# Minibinder mutations against a cupin barrel protein

The target was Cupin 2 conserved barrel domain-containing protein.

Target sequence: MTAKLTVAPGAKPFQVSGRYLASSIAFTQIPAGMRQVDWHTVPARILTVRLTGAVEYETSDGEVRHVSAGEFVLVEDTHGKGHLSRHSPDAQAVLWITLPDGLDLPPA

Starting binder sequence: SEEERRERLRFNLIELFYLANLLDDQRGKVEYVKGFLRSLKRAGRPLFRDEIVDFVRNELFNVSEELKQELISFIDKLIAQ

Predicted structure:
Amino acid sequence: MTAKLTVAPGAKPFQVSGRYLASSIAFTQIPAGMRQVDWHTVPARILTVRLTGAVEYETSDGEVRHVSAGEFVLVEDTHGKGHLSRHSPDAQAVLWITLPDGLDLPPA
Amino acid sequence: SEEERRERLRFNLIELFYLANLLDDQRGKVEYVKGFLRSLKRAGRPLFRDEIVDFVRNELFNVSEELKQELISFIDKLIAQ
């Protein structure tokens, strides 16, 4: 999912979303060569912001989503089978932002 | 090879413990780790005790020694199955 920023009419080209509360932020470095993480859930809702690299997420319904650097993904599978992730070969930098329950992100 | 299988386990453990450490609740961390390890066992992944215990001791933060021992006992039972 990609968030779209909006500016006020007549403003300069800088665009800003609404503000959202976050519970915590973690800076992660995923090591090079980490190819596949097996099926798992997440412990809480996590907004991921991928700074470098790429990942494929596969969900239990068979859907596969490719996520590149610069993209935001809200991961919400706290129960059930969860997802499988397949990482690009290089080390990846990713921000993990934990969100309060019930927060909806704007549509892409 | 066994080294390749150990390396794959370590990659799963890196993700597991990063995710577990996002929780503030010690009981919650322990139960999340248990669930993930059960999923690996059910998928037929080799579980190397030394690798997993090393992560519990060194990569699970703000968890009491009592709870870490509970988790190590769980790991021993899971591997013995």
């Amino acid at each position: 999912m990609t968030a779209k920023l909006t500016v006020a009419p007549g403003a300069k080209p800088f665009q800003v979303s609404g503000r959202y509360l976050a519970s915590s932020i973690a800076f992660t470095q995923i090591p090079a060569g980490m190819r596949q993480v097996d099926w798992h859930t997440v412990p809480a809702r996590i907004l991921t912001v991928r700074l470098t690299g790429a990942v494929e997420y596969e969900t239990s319904d068979g859907e596969v989503r490719h996520v590149s650097a610069g993209e935001f993904v809200l991961v919400e599978d706290t129960h059930g089978k969860g997802h499988l992730s397949r990482h690009s070969p290089d080390a990846q930098a990713v921000l993990w932002i934990t969100l309060p329950d019930g927060l909806d992100l704007p549509p892409a | 090879s066994e080294e390749e299988r150990r390396e794959r386990l370590r990659f799963n453990l890196i993700e597991l413990f990063y995710l577990a450490n996002l929780l503030d609740d010690q009981r919650g961390k322990v139960e999340y780790v248990k669930g993930f390890l059960r999923s690996l066992k059910r998928a037929g992944r080799p579980l190397f005790r030394d690798e997993i215990v090393d992560f519990v001791r060194n990569e699970l933060f703000n968890v009491s020694e009592e709870l870490k021992q509970e988790l190590i006992s769980f790991i021993d039972k899971l591997i013995a199955q």

All structures and outcomes here were computed rather than measured, with each mutation judged by comparing the scores of predicted interfaces.

## F11Y

The first candidate, F11Y in the binder's first helix, was level with the starting design by the score. Phe11 had rested against Pro31, Gly33 and Met34 of the target, and tyrosine stayed on Gly33 and Met34 while losing Pro31. The added hydroxyl apparently offered no net benefit, and the starting design remained the baseline.

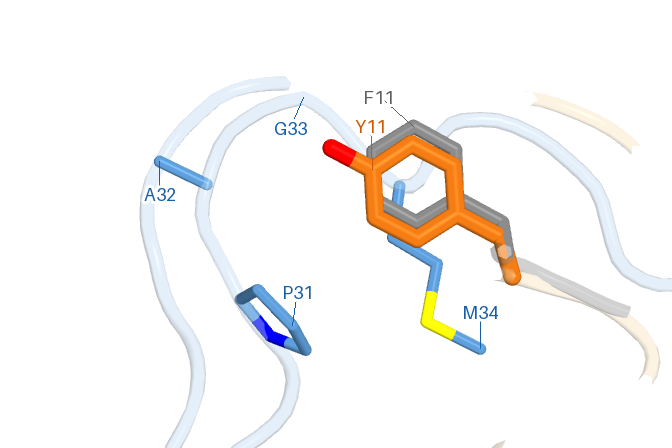
F11Y beside target Pro31, Gly33 and Met34, with the old side chain in gray, the new one in orange and target residues in blue. In every panel, a dashed line is a polar contact in that particular model; the text counts only contacts that most of the models share.

## L16I

L16I, also in the first helix, was far superior by the score and became the baseline. Leu16 had made no consistent contact with the target, whereas Ile16 lay against target His40. Isoleucine branches closer to the backbone, which may have put its bulk where the histidine could reach it. Binder Asn12 stopped packing against target Asp38 but kept its hydrogen bond to that residue's backbone.

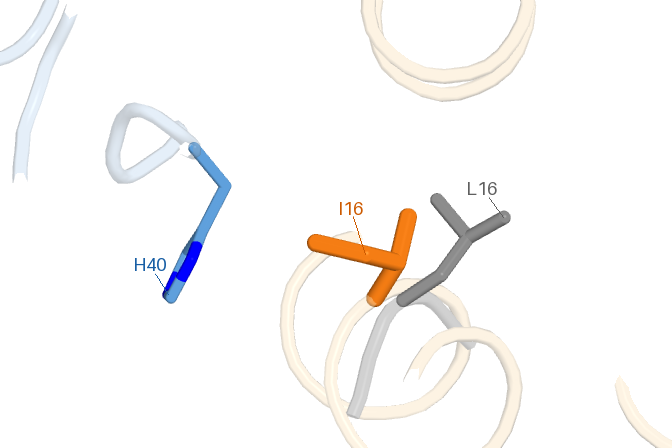
L16I next to target His40.

## F36D

By the score, F36D in the second helix was far inferior to the baseline, and it was dropped. Phe36 had packed against target Asp38 and His40. The candidate could not be placed reliably on the target, so its contacts could not be read. Plausibly, it suffered both from losing the ring and from bringing a negative charge near Asp38.

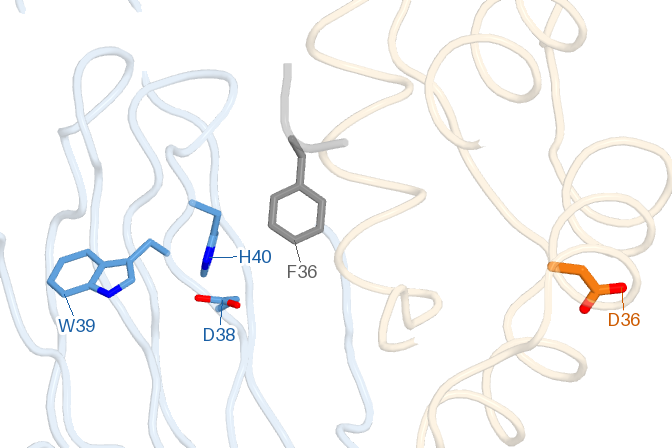
F36D overlaid on the baseline's pose, with target Asp38, Trp39 and His40.

## Y32M

The second-helix mutation Y32M proved far inferior by the score. Tyr32 had hydrogen-bonded to the backbone of target Thr41 and lain along Thr41, Val42 and Pro43. Methionine still touched Val42 and Pro43 but had no hydroxyl for the bond.

Elsewhere, binder Leu22 moved from target Ile46 and Trp96 to Pro43, and binder Phe36 lost target His40, while binder Asn12 gained contact with target Val37 and a hydrogen bond to the Gln36 backbone. The tyrosine, which was retained, may have helped set the position of the whole binder.

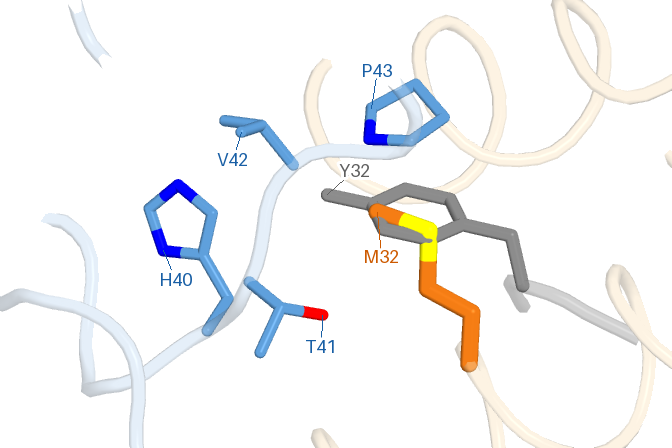
Y32M alongside target His40, Thr41, Val42 and Pro43.

## F36V

F36V gave a candidate inferior to the baseline by the score, so Phe36 stayed. Valine kept the contact with target His40 but not the one with Asp38. His40 also lost binder Ile16 and met binder Glu15 instead. A small hydrophobic side chain seemed to be an incomplete substitute for the ring.

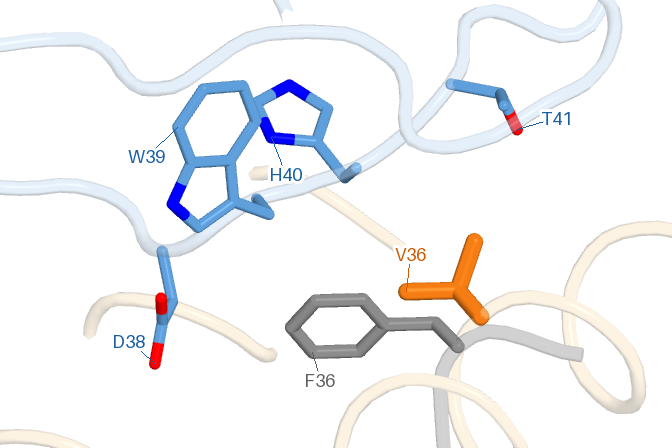
F36V with the target loop from Asp38 to Thr41.

## R45K

R45K, in a binder loop, left the score essentially unchanged and was not carried forward. Lysine formed a salt bridge with target Asp38 just as arginine had, and binder Asn12 regained its packing against that aspartate. Either positive side chain appeared able to do the job.

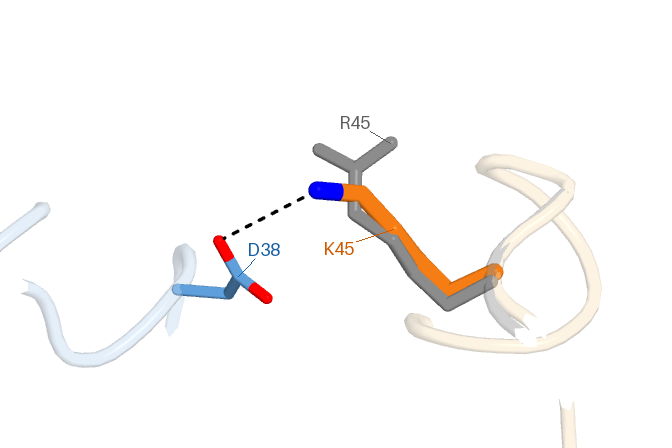
R45K near target Asp38.

## Y18A

With Y18A in the first helix, the candidate was superior by the score and took over as the baseline. Alanine touched target Trp96, as tyrosine had, while binder Glu15 lost its contact with that residue. The contacts did not explain the gain, though they showed that this position could reach Trp96 without a large ring.

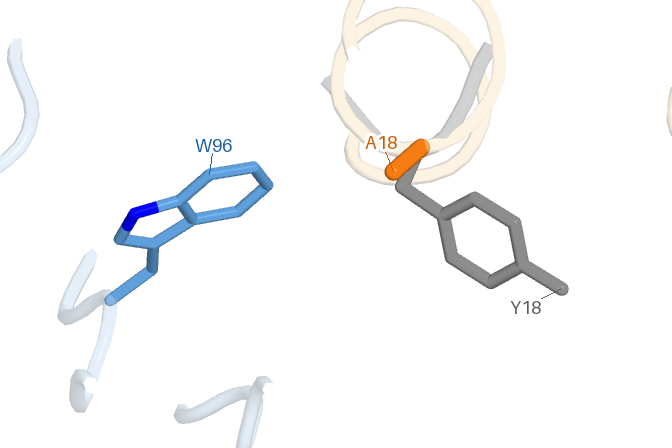
Y18A beside target Trp96.

## L19Y

The score put L19Y, in the first helix, on a par with the baseline. Leu19 had sat against target Pro43 and Trp96, and tyrosine kept these while extending to His40, Val42 and Ile46. There was evidently room for a ring, but the wider footprint brought no predicted advantage, and leucine was kept.

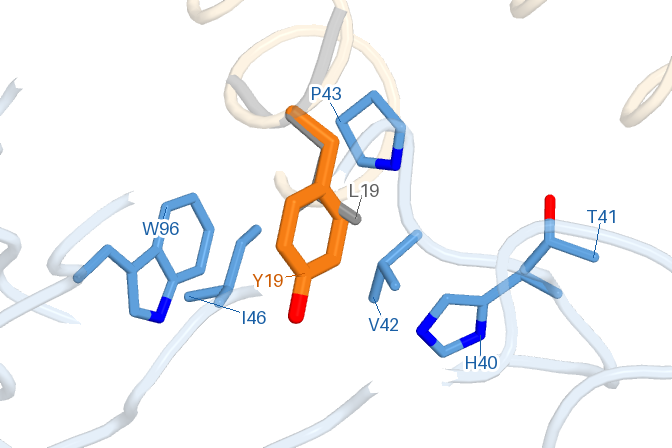
L19Y among target His40, Val42, Pro43, Ile46 and Trp96.

## A18M

A18M was neither superior nor inferior by the score, and Ala18 remained. Methionine held the contact with target Trp96 and added Thr28, while binder Phe11 picked up target Arg35. Since this longer, flexible side chain was tolerated, the earlier drawback of tyrosine may have been its rigid ring or its hydroxyl more than its length.

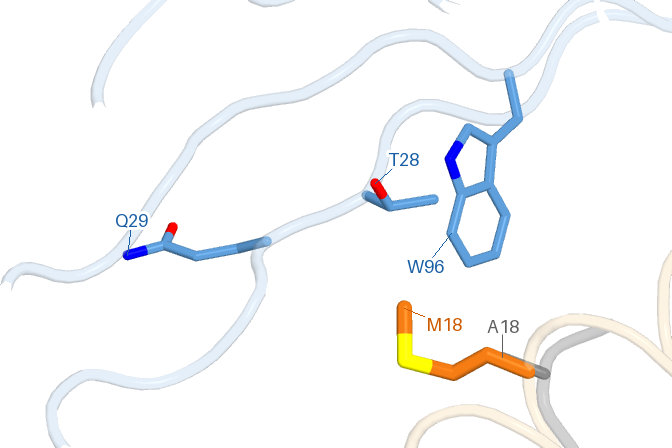
A18M with target Thr28, Gln29 and Trp96.

## F36W

The F36W candidate was inferior by the score, by a wide margin, and was set aside. Phe36 had rested on target His40, but tryptophan only grazed Trp39 and His40, and binder Leu40 came away from target Asp38. New contacts from binder Phe11, Asn12 and Glu15 to target Pro31, Val37 and Trp96, respectively, did not compensate. The larger ring probably could not settle into the same space.

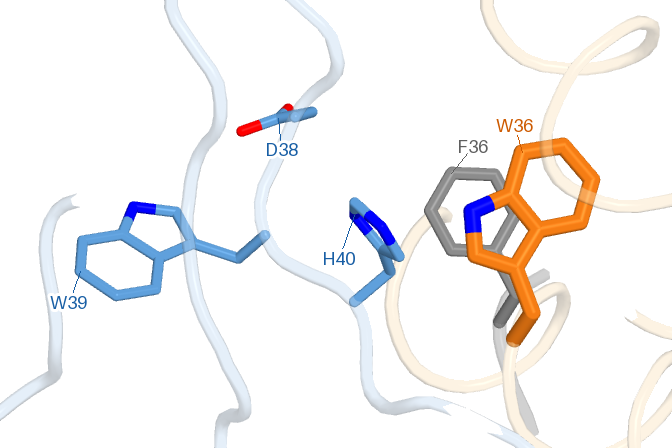
F36W next to target Asp38, Trp39 and His40.

## E15V

E15V in the first helix came out inferior by the score, so the baseline kept Glu15. Glutamate had touched target Met34 and Val37, whereas valine reached only Val37. Binder Asn12 gained contact with Val37 and a hydrogen bond to the backbone of target Gln36, without offsetting the loss. Glutamate's length may have mattered here, since a charged residue can still pack through its carbon chain.

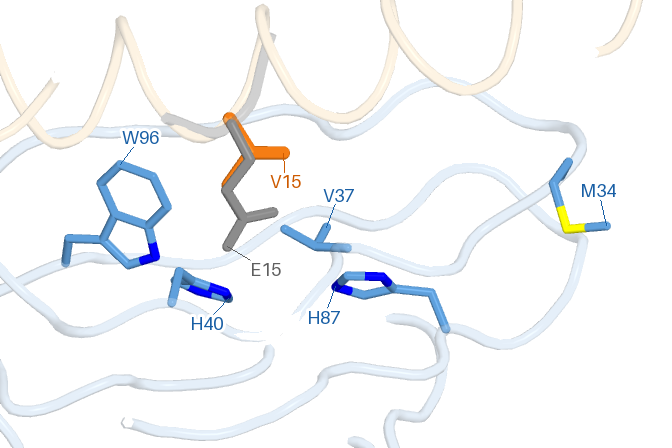
E15V among target Met34, Val37, His40, His87 and Trp96.

## L19V

L19V made the binder far inferior by the score and was not kept. Valine touched target Pro43 and Trp96 just as leucine had, so the contacts alone did not account for the drop. Given that tyrosine had been tolerated, one possibility was that valine was too short to fill the space snugly. Its lower helix propensity could also have contributed.

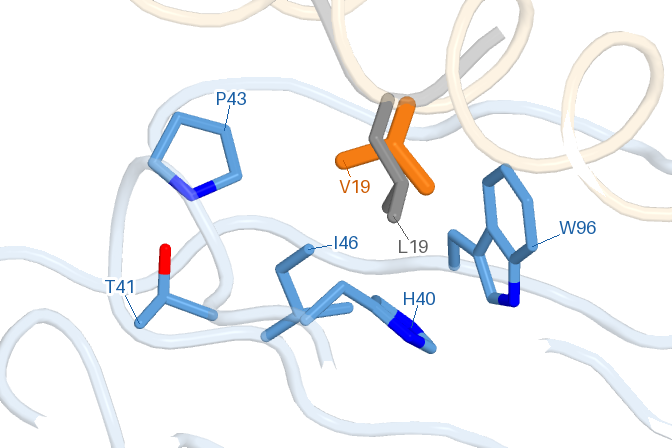
L19V with target His40, Thr41, Pro43, Ile46 and Trp96.

## F11W

F11W was superior by the score and was carried forward into the baseline. Phe11 had covered target Gly33 and Met34, and tryptophan extended that coverage to Arg35 and Gln36. Binder Glu15 meanwhile traded target Met34 for Trp96. The broad indole ring probably helped by spanning more of this loop than phenylalanine or tyrosine had.

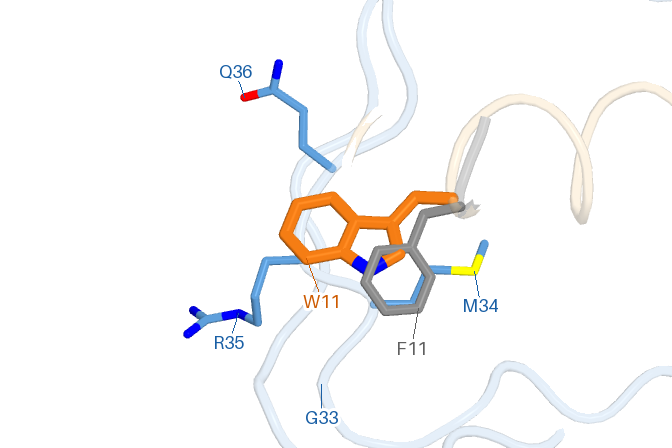
F11W along target Gly33, Met34, Arg35 and Gln36.

## N12R

Judged by the score, the first-helix mutation N12R was far inferior, and Asn12 was retained. Asparagine had hydrogen-bonded to the backbone of target Asp38, while arginine packed against that residue and formed a salt bridge with it. Binder Trp11, Ile14 and Leu40 lost their respective contacts with target Gln36, Met34 and Asp38. The new charge pair apparently could not repay the missing backbone bond and the disturbed packing, perhaps because binder Arg45 already paired with Asp38.

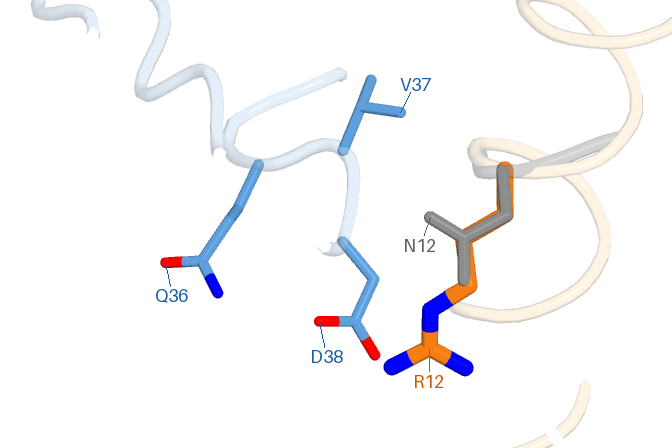
N12R beside target Gln36, Val37 and Asp38.

## W11D

The candidate carrying W11D was inferior by the score, which left Trp11 in place. Of the target stretch from Gly33 to Gln36 that tryptophan had covered, aspartate touched only Met34. That methionine also lost binder Ile14 and gained binder Glu15. The result fitted the idea that this loop favored a broad ring over a short, charged side chain.

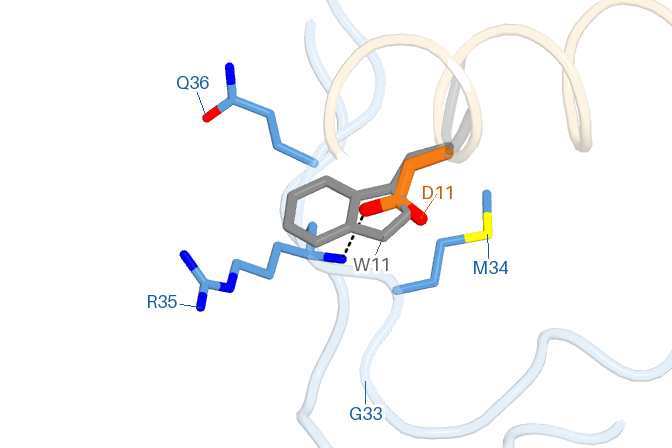
W11D with the target loop from Gly33 to Gln36.

## F36Y

F36Y turned out far inferior to the baseline by the score and was rejected. Tyrosine still met target His40, as phenylalanine had, but binder Leu40 lost target Asp38. Binder Trp11 shifted from target Arg35 and Gln36 toward Pro31, and binder Asn12 gained target Val37. Making room for the hydroxyl may have nudged the binder out of its preferred position.

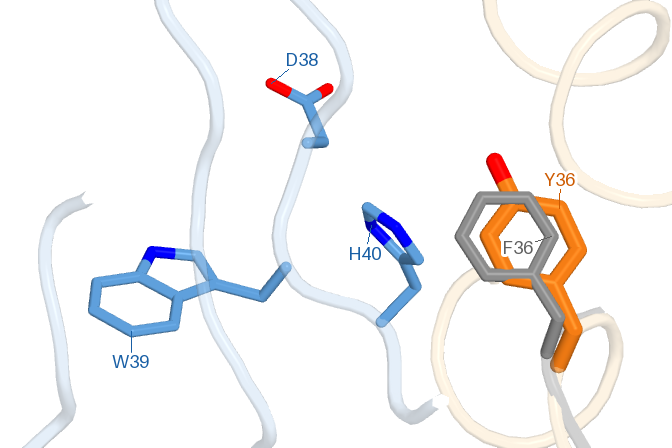
F36Y near target Asp38, Trp39 and His40.

## The design with F11W, L16I and Y18A

The best design overall carried F11W, L16I and Y18A. It was far superior to the starting design by the score, and its interface was predicted with confidence.

Final binder sequence: SEEERRERLRWNLIEIFALANLLDDQRGKVEYVKGFLRSLKRAGRPLFRDEIVDFVRNELFNVSEELKQELISFIDKLIAQ

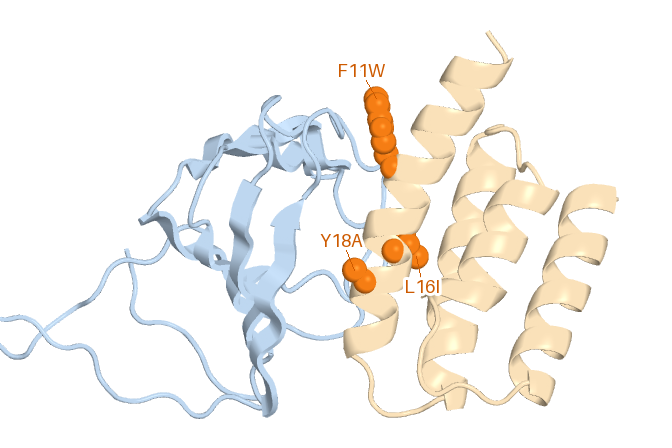
The whole final complex, with the target in pale blue, the binder in pale orange and the side chains changed by F11W, L16I and Y18A as orange spheres.

## What the predictions favored

The modelled binder lay along the target loop from Gly33 to Pro43 and against the strand residues Ile46 and Trp96. Around target His40, the predictions favored isoleucine at binder position 16 and phenylalanine at 36. Aspartate, valine, tryptophan and tyrosine were all inferior at 36, which suggested a need for a nonpolar ring of just that size.

The predictions also favored binder Asn12 and Tyr32, which hydrogen-bonded to the target backbone at Asp38 and Thr41. At binder position 45, either arginine or lysine supplied a salt bridge to Asp38.

Along the binder's first helix, position 11 did best with tryptophan spread over target Gly33 to Gln36. Facing target Trp96, the preferred residues were glutamate over valine at 15, alanine or methionine at 18, and leucine or tyrosine at 19. Binder Ile14, Leu22, Leu23 and Leu40 added nonpolar packing but were never varied.

Besides any tested replacement of Phe36, the predictions argued against aspartate at binder position 11, arginine at 12, valine at 15 or 19, tyrosine at 18 and methionine at 32. Overall, they favored matching side-chain shape to each site and keeping the hydrogen bonds to the Asp38 and Thr41 backbone, whereas extra contacts or an extra salt bridge did not in themselves improve predicted binding.